# Nanobody mutations against an archaeal SCP2 domain-containing protein

This site on an archaeal SCP2 domain-containing protein poses a mixed chemical problem. Its helices present hydrophobic side chains among lysine and arginine, next to a stretch of strand and loop. A binder has to cover nonpolar surface without stripping water from polar groups that it cannot satisfy. Every effect on binding described here, like every structure, is predicted by computation and not measured.

Target sequence: MPKLFSEEWVKEYMRLLNESEEYEQAAKDWEGDFLFVVEPDEGLTEPMYIYLDLYHGKARDGYMVKDPSQVNAAFEFRGKYSNWKKLLNGEIDPIKGLVTGKFKLRGNMAKVMRYAKAAKALVEVAQKVETELPE

Starting nanobody (VHH): QLQLVESGGGLVQAGGSMRLSCAASGTIKGFITGWHRQAPGKQRELVARILADVTYYDDSVKGRFTISRDNTKNTVYLQMNSLKVEDTAVYYCAAIDQNIEDAGASKTYWGQGTQVTVSS

Co-folded model of the target and the binder:
């Protein structure tokens, strides 16, 4: 099993996302890349950064980023590692995460809210990746 | 620059109801909007938030308060029922802008506050 947020994890996630009919339909007209930011928390000492190029219901590219200053994504979705784990095990949903302040979004919030179903589908696919959590 | 003006506060007996309104000077579509309160000598605390149809409530008000908003009127509401003396505070409207089109970090806009006093 790939470790959470490893390169292998990102490759498996993209494979599953690109097979998801639910995501494809919900994000059919979506254009905008994302930087996902995992902030240090209990069990994580260094931040992690994941880039995804999301376009018309598909992920065209995806990889772990070592230097986030080299990435200028249209959207940034950021939260503590403990909240990411809750998101991925279904304890919170991404929109509720924004409302409660457990996650923060940089970018056009109104656009993201028009695609709330797609955002939930993105997370639901991530929940299907067979994953080994790091310590 | 978005401006927020609260209204609807005042004096009410315990067990009573009150509705607060927050009129925004521009569109609040895409903002996370909500209400905070500050009792004398205490820190300002979050009461409720709303984004689209998704809401959040502090446990102390859950089941008694309802947040809503009307995007066509750019107005956020807080319906307060079953009021208690401990609900006495200045209530502030807040709007959080995370829109990239503003070319900056997220920004919180605050209203001037409206006093709510609950008497026993």
């Amino acid at each position: 099993m790939p470790k959470l947020f490893s390169e292998e994890w990102v490759k498996e996630y993209m494979r599953l996302l690109n097979e998801s009919e639910e995501y494809e339909q919900a994000a059919k007209d979506w254009e905008g890349d994302f930087l996902f930011v995992v902030e240090p928390d209990e069990g994580l000492t260094e931040p992690m950064y994941i880039y995804l190029d999301l376009y018309h219901g598909k992920a065209r590219d995806g990889y772990m980023v070592k230097d986030p200053s080299q990435v200028n994504a249209a959207f940034e979705f950021r939260g503590k590692y403990s909240n990411w784990k809750k998101l991925l095990n279904g304890e919170i949903d991404p929109i509720k995460g924004l409302v409660t302040g457990k996650f923060k979004l940089r970018g056009n919030m109104a656009k993201v809210m028009r695609y709330a179903k797609a955002a939930k589908a993105l997370v639901e696919v991530a929940q299907k990746v067979e994953t080994e959590l790091p310590e | 620059q978005l401006q927020l003006v609260e209204s609807g506060g005042g004096l009410v007996q315990a067990g009573g109801s009150m509705r607060l309104s927050c009129a925004a000077s521009g569109t609040i579509k895409g903002f996370i909007t909500g209400w905070h309160r500050q009792a004398p000598g205490k820190q300002r605390e979050l009461v409720a938030r709303i984004l689209a149809d998704v809401t959040y409530y502090d446990d102390s008000v859950k089941g008694r308060f309802t947040i809503s908003r009307d995007n066509t009127k750019n107005t956020v509401y807080l319906q307060m029922n079953s009021l208690k003396v401990e609900d006495t505070a200045v209530y502030y409207c807040a709007a959080i802008d995370q829109n990239i089109e503003d070319a900056g970090a997220s920004k919180t806009y605050w209203g001037q506050g409206t006093q709510v006093t609950v008497s026993s």

Residues are numbered sequentially along each chain, not by an antibody scheme. Each design makes one mutation in the baseline, the best nanobody up to that point, and is compared with it.

1. V54M, in CDR2, is predicted to be very harmful. The binder's Val54 rests against target Ile95, Lys96 and Val99, whereas the methionine variant has no reliably modelled pose. The longer side chain may not fit against this helix. The starting nanobody remains the baseline.

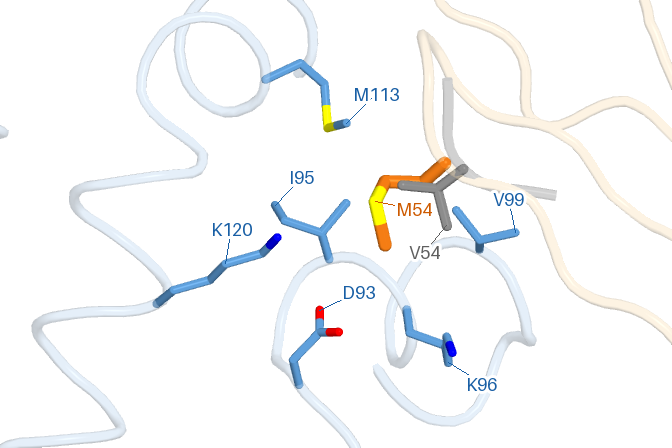
V54M near target Ile95, Lys96 and Val99, with the old side chain in gray, the new one in orange and target residues in blue. These views use one predicted model apiece and draw its polar contacts as dashes; the text counts only contacts that most of the models share.

2. Y56D, in CDR2, is predicted to improve binding and becomes the baseline. Aspartate lies against target Thr100, as tyrosine does, and binder Arg49 now reaches that residue too. Binder Ile32 loses contact with target Met109, and binder Gln98 loses its hydrogen bond to the backbone of target Leu105. These mixed changes do not readily explain the gain.

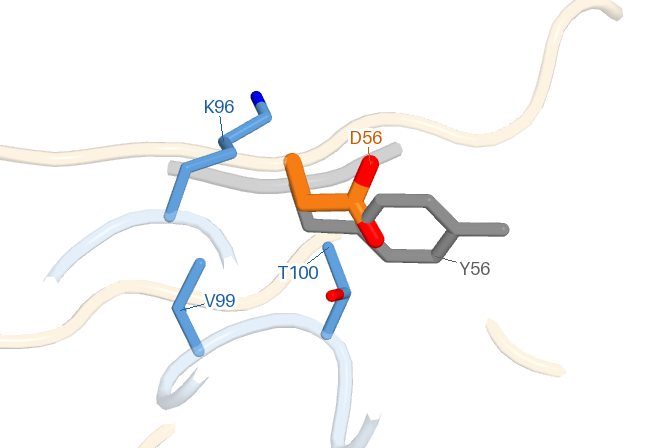
Y56D beside target Lys96, Val99 and Thr100.

3. V54Q gives a much poorer predicted binder. Valine's packing against the target helix gives way to a complex that cannot be placed with confidence. Glutamine is polar and methionine is not, so their shared length is the likelier problem. Valine stays.

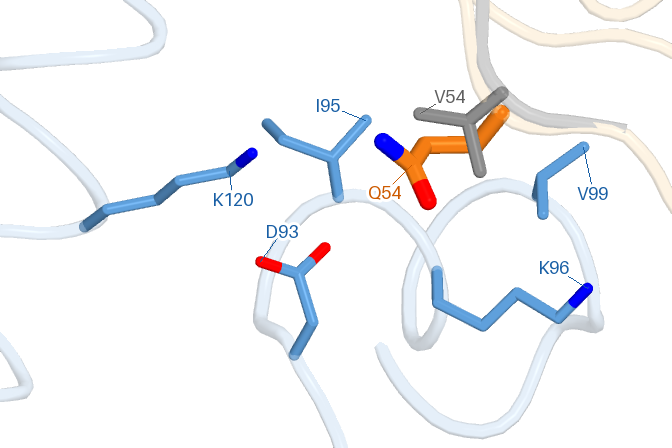
V54Q laid onto the earlier design's pose, near target Ile95, Lys96 and Val99.

4. A52L, in CDR2, is computed to be favorable and is carried forward. Alanine only grazes target Met113, while leucine packs against it, plausibly burying more nonpolar surface. Binder Leu51 trades target Met109 for Ile95, and binder Gln98 regains its hydrogen bond to the backbone of target Leu105.

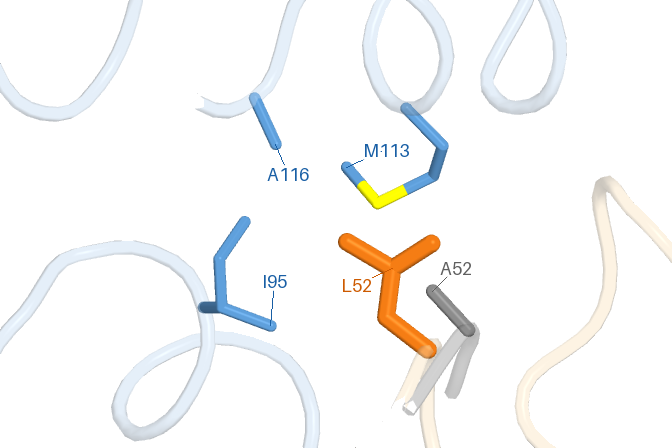
A52L with target Ile95, Met113 and Ala116.

5. R49W, in CDR2, is predicted to impair binding severely and is dropped. Arginine lies against target Val99 and Thr100 and hydrogen bonds to their backbone. Tryptophan instead meets target Ile95, Val99 and Met113 in a different pose. Its hydrophobic contacts apparently cannot replace the polar anchoring.

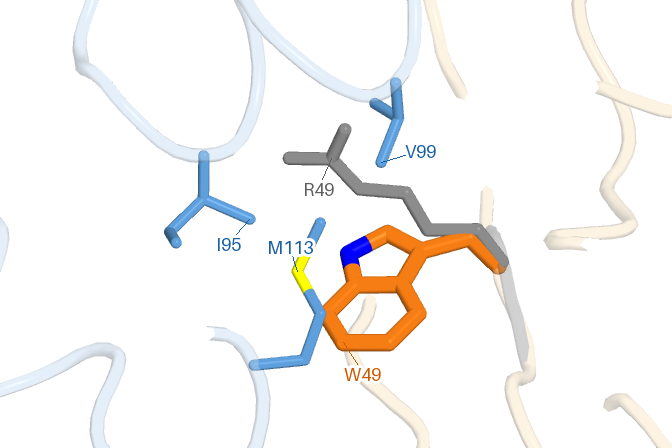
R49W with target Ile95, Val99 and Met113, the old binder laid onto the new pose.

6. N99T, in CDR3, is computed to be unfavorable, so asparagine stays. Binder Asn99 touches target Gly107 and hydrogen bonds to its backbone. Threonine holds no steady contact, perhaps because its hydroxyl has less reach, and binder Gln98 also loses its packing against target Lys104.

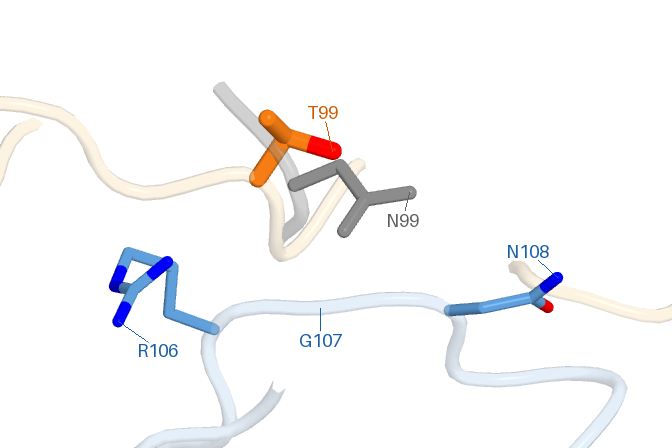
N99T near target Arg106, Gly107 and Asn108.

7. V54T is predicted to be harmless, with no clear gain, and the baseline keeps valine. Either side chain sits against target Ile95 and Lys96. Threonine shares valine's compact, beta-branched shape, which suggests that shape matters more here than polarity.

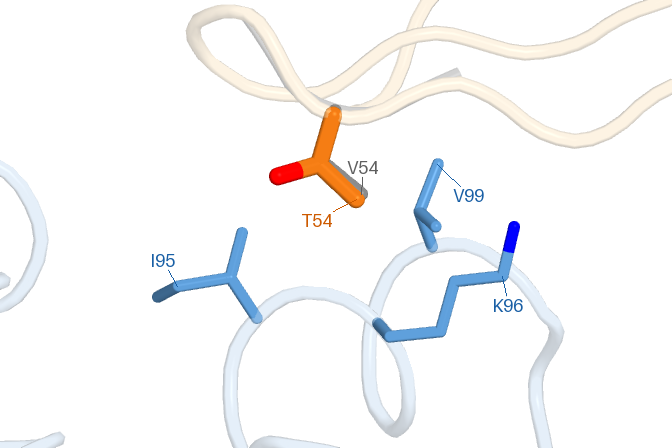
V54T beside target Ile95, Lys96 and Val99.

8. K29I, in CDR1, is predicted to be helpful and joins the baseline. Lysine only brushes target Ala110 and Met113, whereas isoleucine settles against target Ala110 and Arg114. A nonpolar side chain probably suits the alanine methyl and the arginine's aliphatic stem, and removing a positive charge near that arginine may also help.

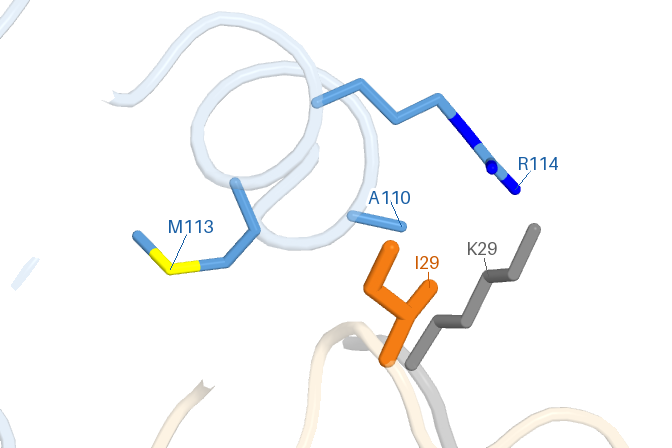
K29I with target Ala110, Met113 and Arg114.

9. Q98V, in CDR3, is computed to be strongly unfavorable and is not kept. Binder Gln98 hydrogen bonds to the backbone of target Leu98 and Leu105 while packing against target Lys104 and Met109. Valine is shorter, has no polar side-chain group, and makes only glancing contact with target Lys104, Leu105 and Met109.

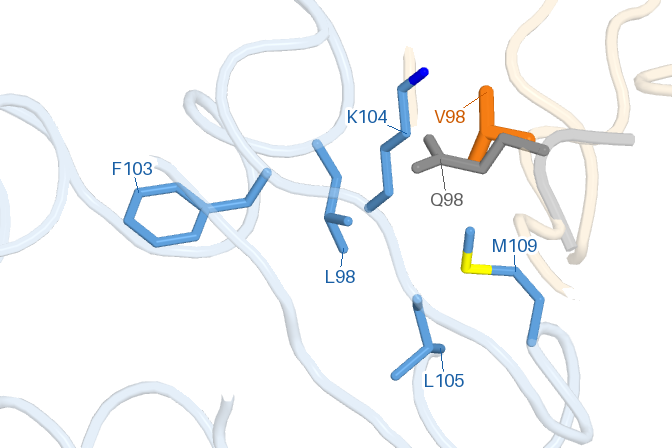
Q98V among target Leu98, Lys104, Leu105 and Met109.

10. I100D, in CDR3, is computed to be neutral, leaving the baseline as it is. Isoleucine has only marginal contact with target Arg78 and Arg106, and aspartate forms no lasting contact at all. Its charge could complement those arginines, but the position seems too peripheral to matter.

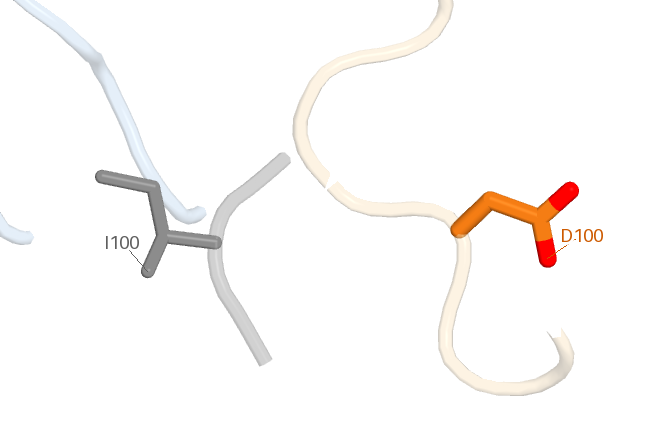
I100D, with the old binder laid onto the new pose and no target residue close enough to draw.

11. Q98R is a far poorer predicted binder, and glutamine stays. Arginine keeps the hydrogen bond to the backbone of target Leu98 but loses the bond to Leu105 and the packing against Lys104 and Met109. A new contact between binder Ile100 and target Arg106 does not compensate. Arginine's side chain can donate hydrogen bonds but cannot accept them, and it may also be too long.

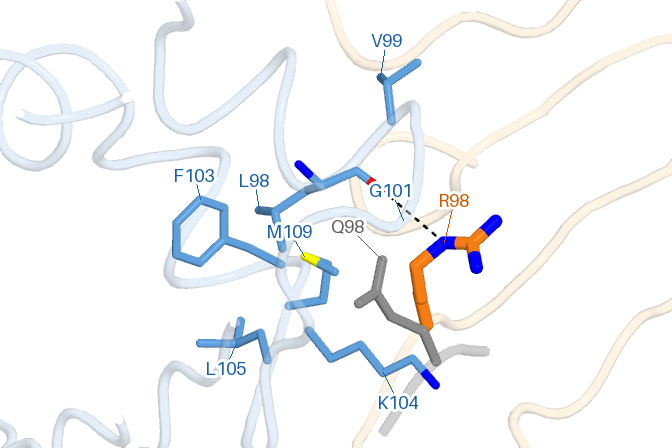
Q98R among target Leu98, Phe103, Lys104, Leu105 and Met109.

12. Q98F is predicted to impair binding and is discarded. The ring retains contact with target Met109 but cannot make glutamine's hydrogen bonds. Elsewhere, binder Leu52 gains target Ile95 and binder Ile29 loses target Ala110. Nonpolar packing may explain why the penalty is smaller than with valine or arginine.

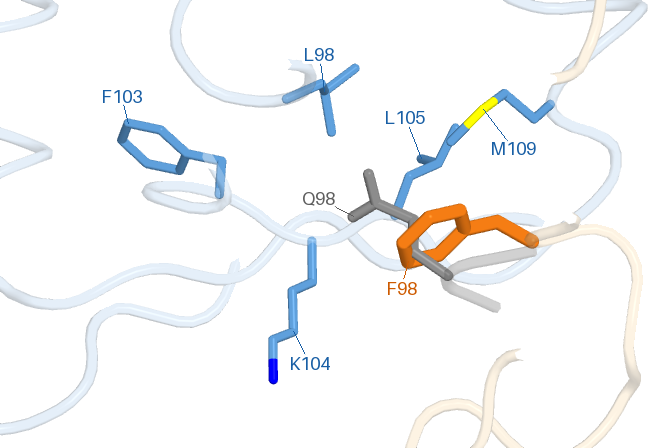
Q98F near target Leu98, Leu105 and Met109.

13. G30F, in CDR1, is predicted to be very harmful, so glycine remains. Glycine scarcely reaches target Met109 and Ala110, while phenylalanine packs against these and Met113, and binder Ile29 loses target Ala110. Added contact is evidently not enough. The ring may displace its neighbor, or the loop may need glycine's backbone freedom.

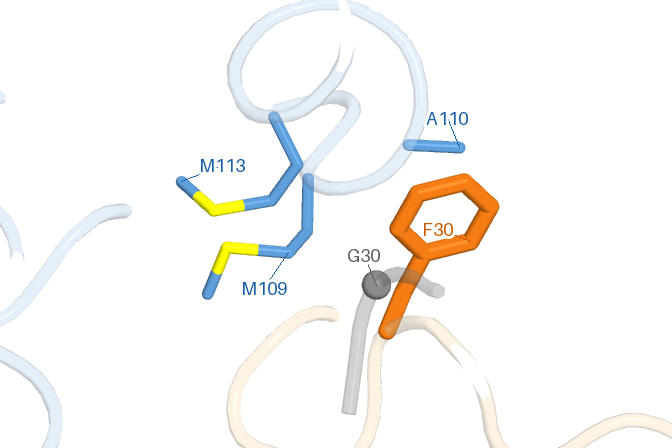
G30F with target Met109, Ala110 and Met113.

14. N99D leaves predicted binding about the same and is not adopted. In this baseline, binder Asn99 only skims target Leu105, Arg106 and Gly107. Aspartate contacts Gly107 and hydrogen bonds to its backbone, and binder Ile29 gains target Met113. The extra contacts bring no clear benefit, and these similarly shaped polar residues appear interchangeable.

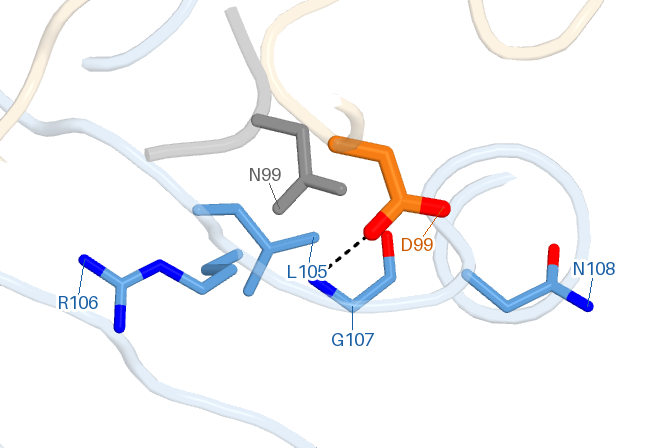
N99D beside target Leu105, Arg106, Gly107 and Asn108.

15. R49M is computed to be unfavorable, and arginine is retained. Methionine gives up the hydrogen bonds and packing at target Val99 and Thr100, leaving a faint contact with Val99, although binder Leu52 gains target Ile95. As with tryptophan, losing the bonds to the target backbone is the likely cost.

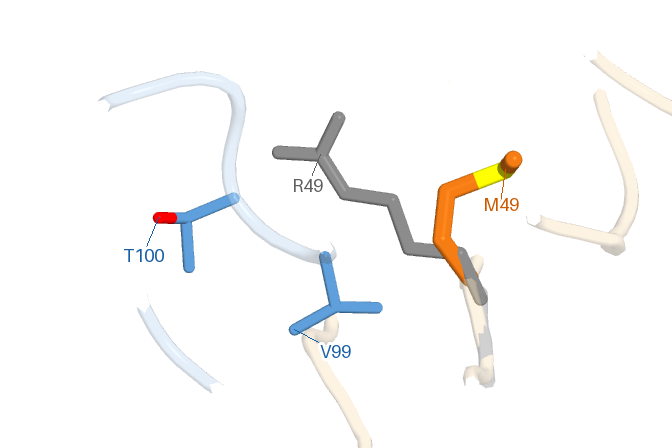
R49M beside target Val99 and Thr100.

16. N99L yields a poorer predicted binder and is set aside. Like asparagine, leucine touches the target only lightly, in its case at Lys104 and Leu105. However, binder Gln98 loses its hydrogen bond to the backbone of target Leu105. Threonine also costs Gln98 a contact, so binder position 99 may help to hold its neighbor in place.

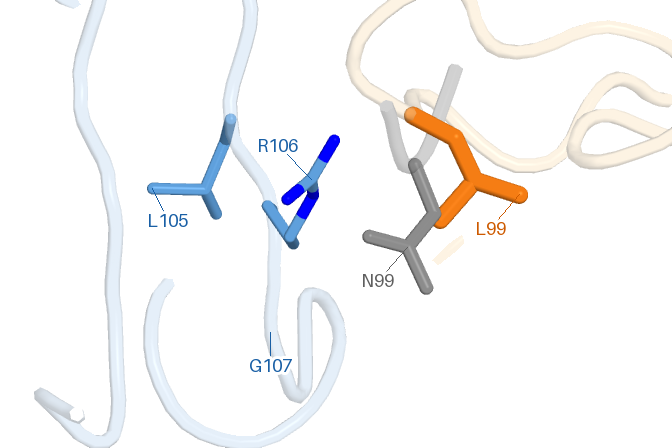
N99L near target Leu105, Arg106 and Gly107.

17. L52K is predicted to impair binding greatly, and leucine stays. Lysine leaves target Met113 and lies against target Ala116 instead. Together with the gain from alanine to leucine, this suggests that the patch rewards nonpolar bulk and accommodates a positive charge poorly.

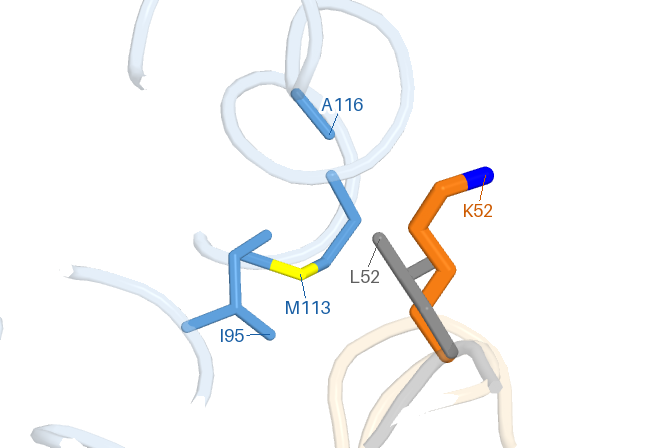
L52K with target Ile95, Met113 and Ala116.

The best design overall is design 8, K29I+A52L+Y56D. It is a far better predicted binder than the starting nanobody, and its interface is modelled with confidence.

Final sequence: QLQLVESGGGLVQAGGSMRLSCAASGTIIGFITGWHRQAPGKQRELVARILLDVTDYDDSVKGRFTISRDNTKNTVYLQMNSLKVEDTAVYYCAAIDQNIEDAGASKTYWGQGTQVTVSS

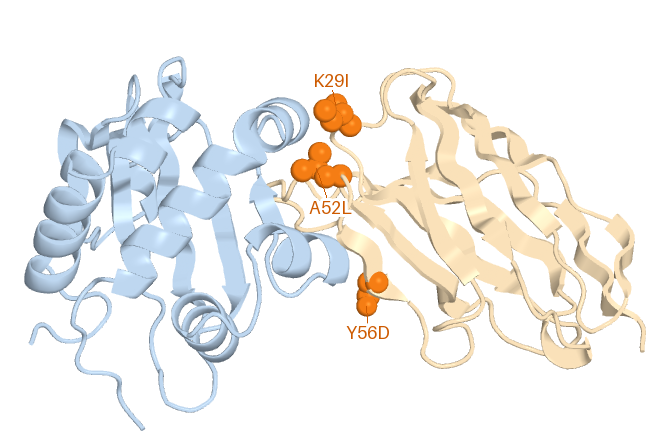
The final complex, with the target in pale blue, the binder in pale orange and the side chains of K29I+A52L+Y56D as orange spheres.

## What this target wants from a binder

The predictions favor nonpolar packing on the target's helices, anchored by hydrogen bonds to its backbone. The anchors are binder Arg49, bonded to target Val99 and Thr100, and binder Gln98, bonded to target Leu98 and Leu105. Every replacement tried at either position is predicted to impair binding.

For packing, the predictions favor aliphatic side chains: binder Ile29 against target Ala110 and Arg114, and binder Leu52 against target Met113. Binder Ile32 and Leu51 also cover hydrophobic surface, though neither is varied here. Binder position 54 suits a compact, branched valine or threonine, and position 99 suits asparagine or aspartate. Aspartate is preferred to tyrosine at binder position 56 for reasons that remain unclear, while position 100 accepts either isoleucine or aspartate.

The predictions argue against long side chains at binder position 54, lysine at 29 or 52, threonine or leucine at 99, and a bulky ring in place of binder Gly30. They also disfavor trading the anchoring hydrogen bonds for hydrophobic contact.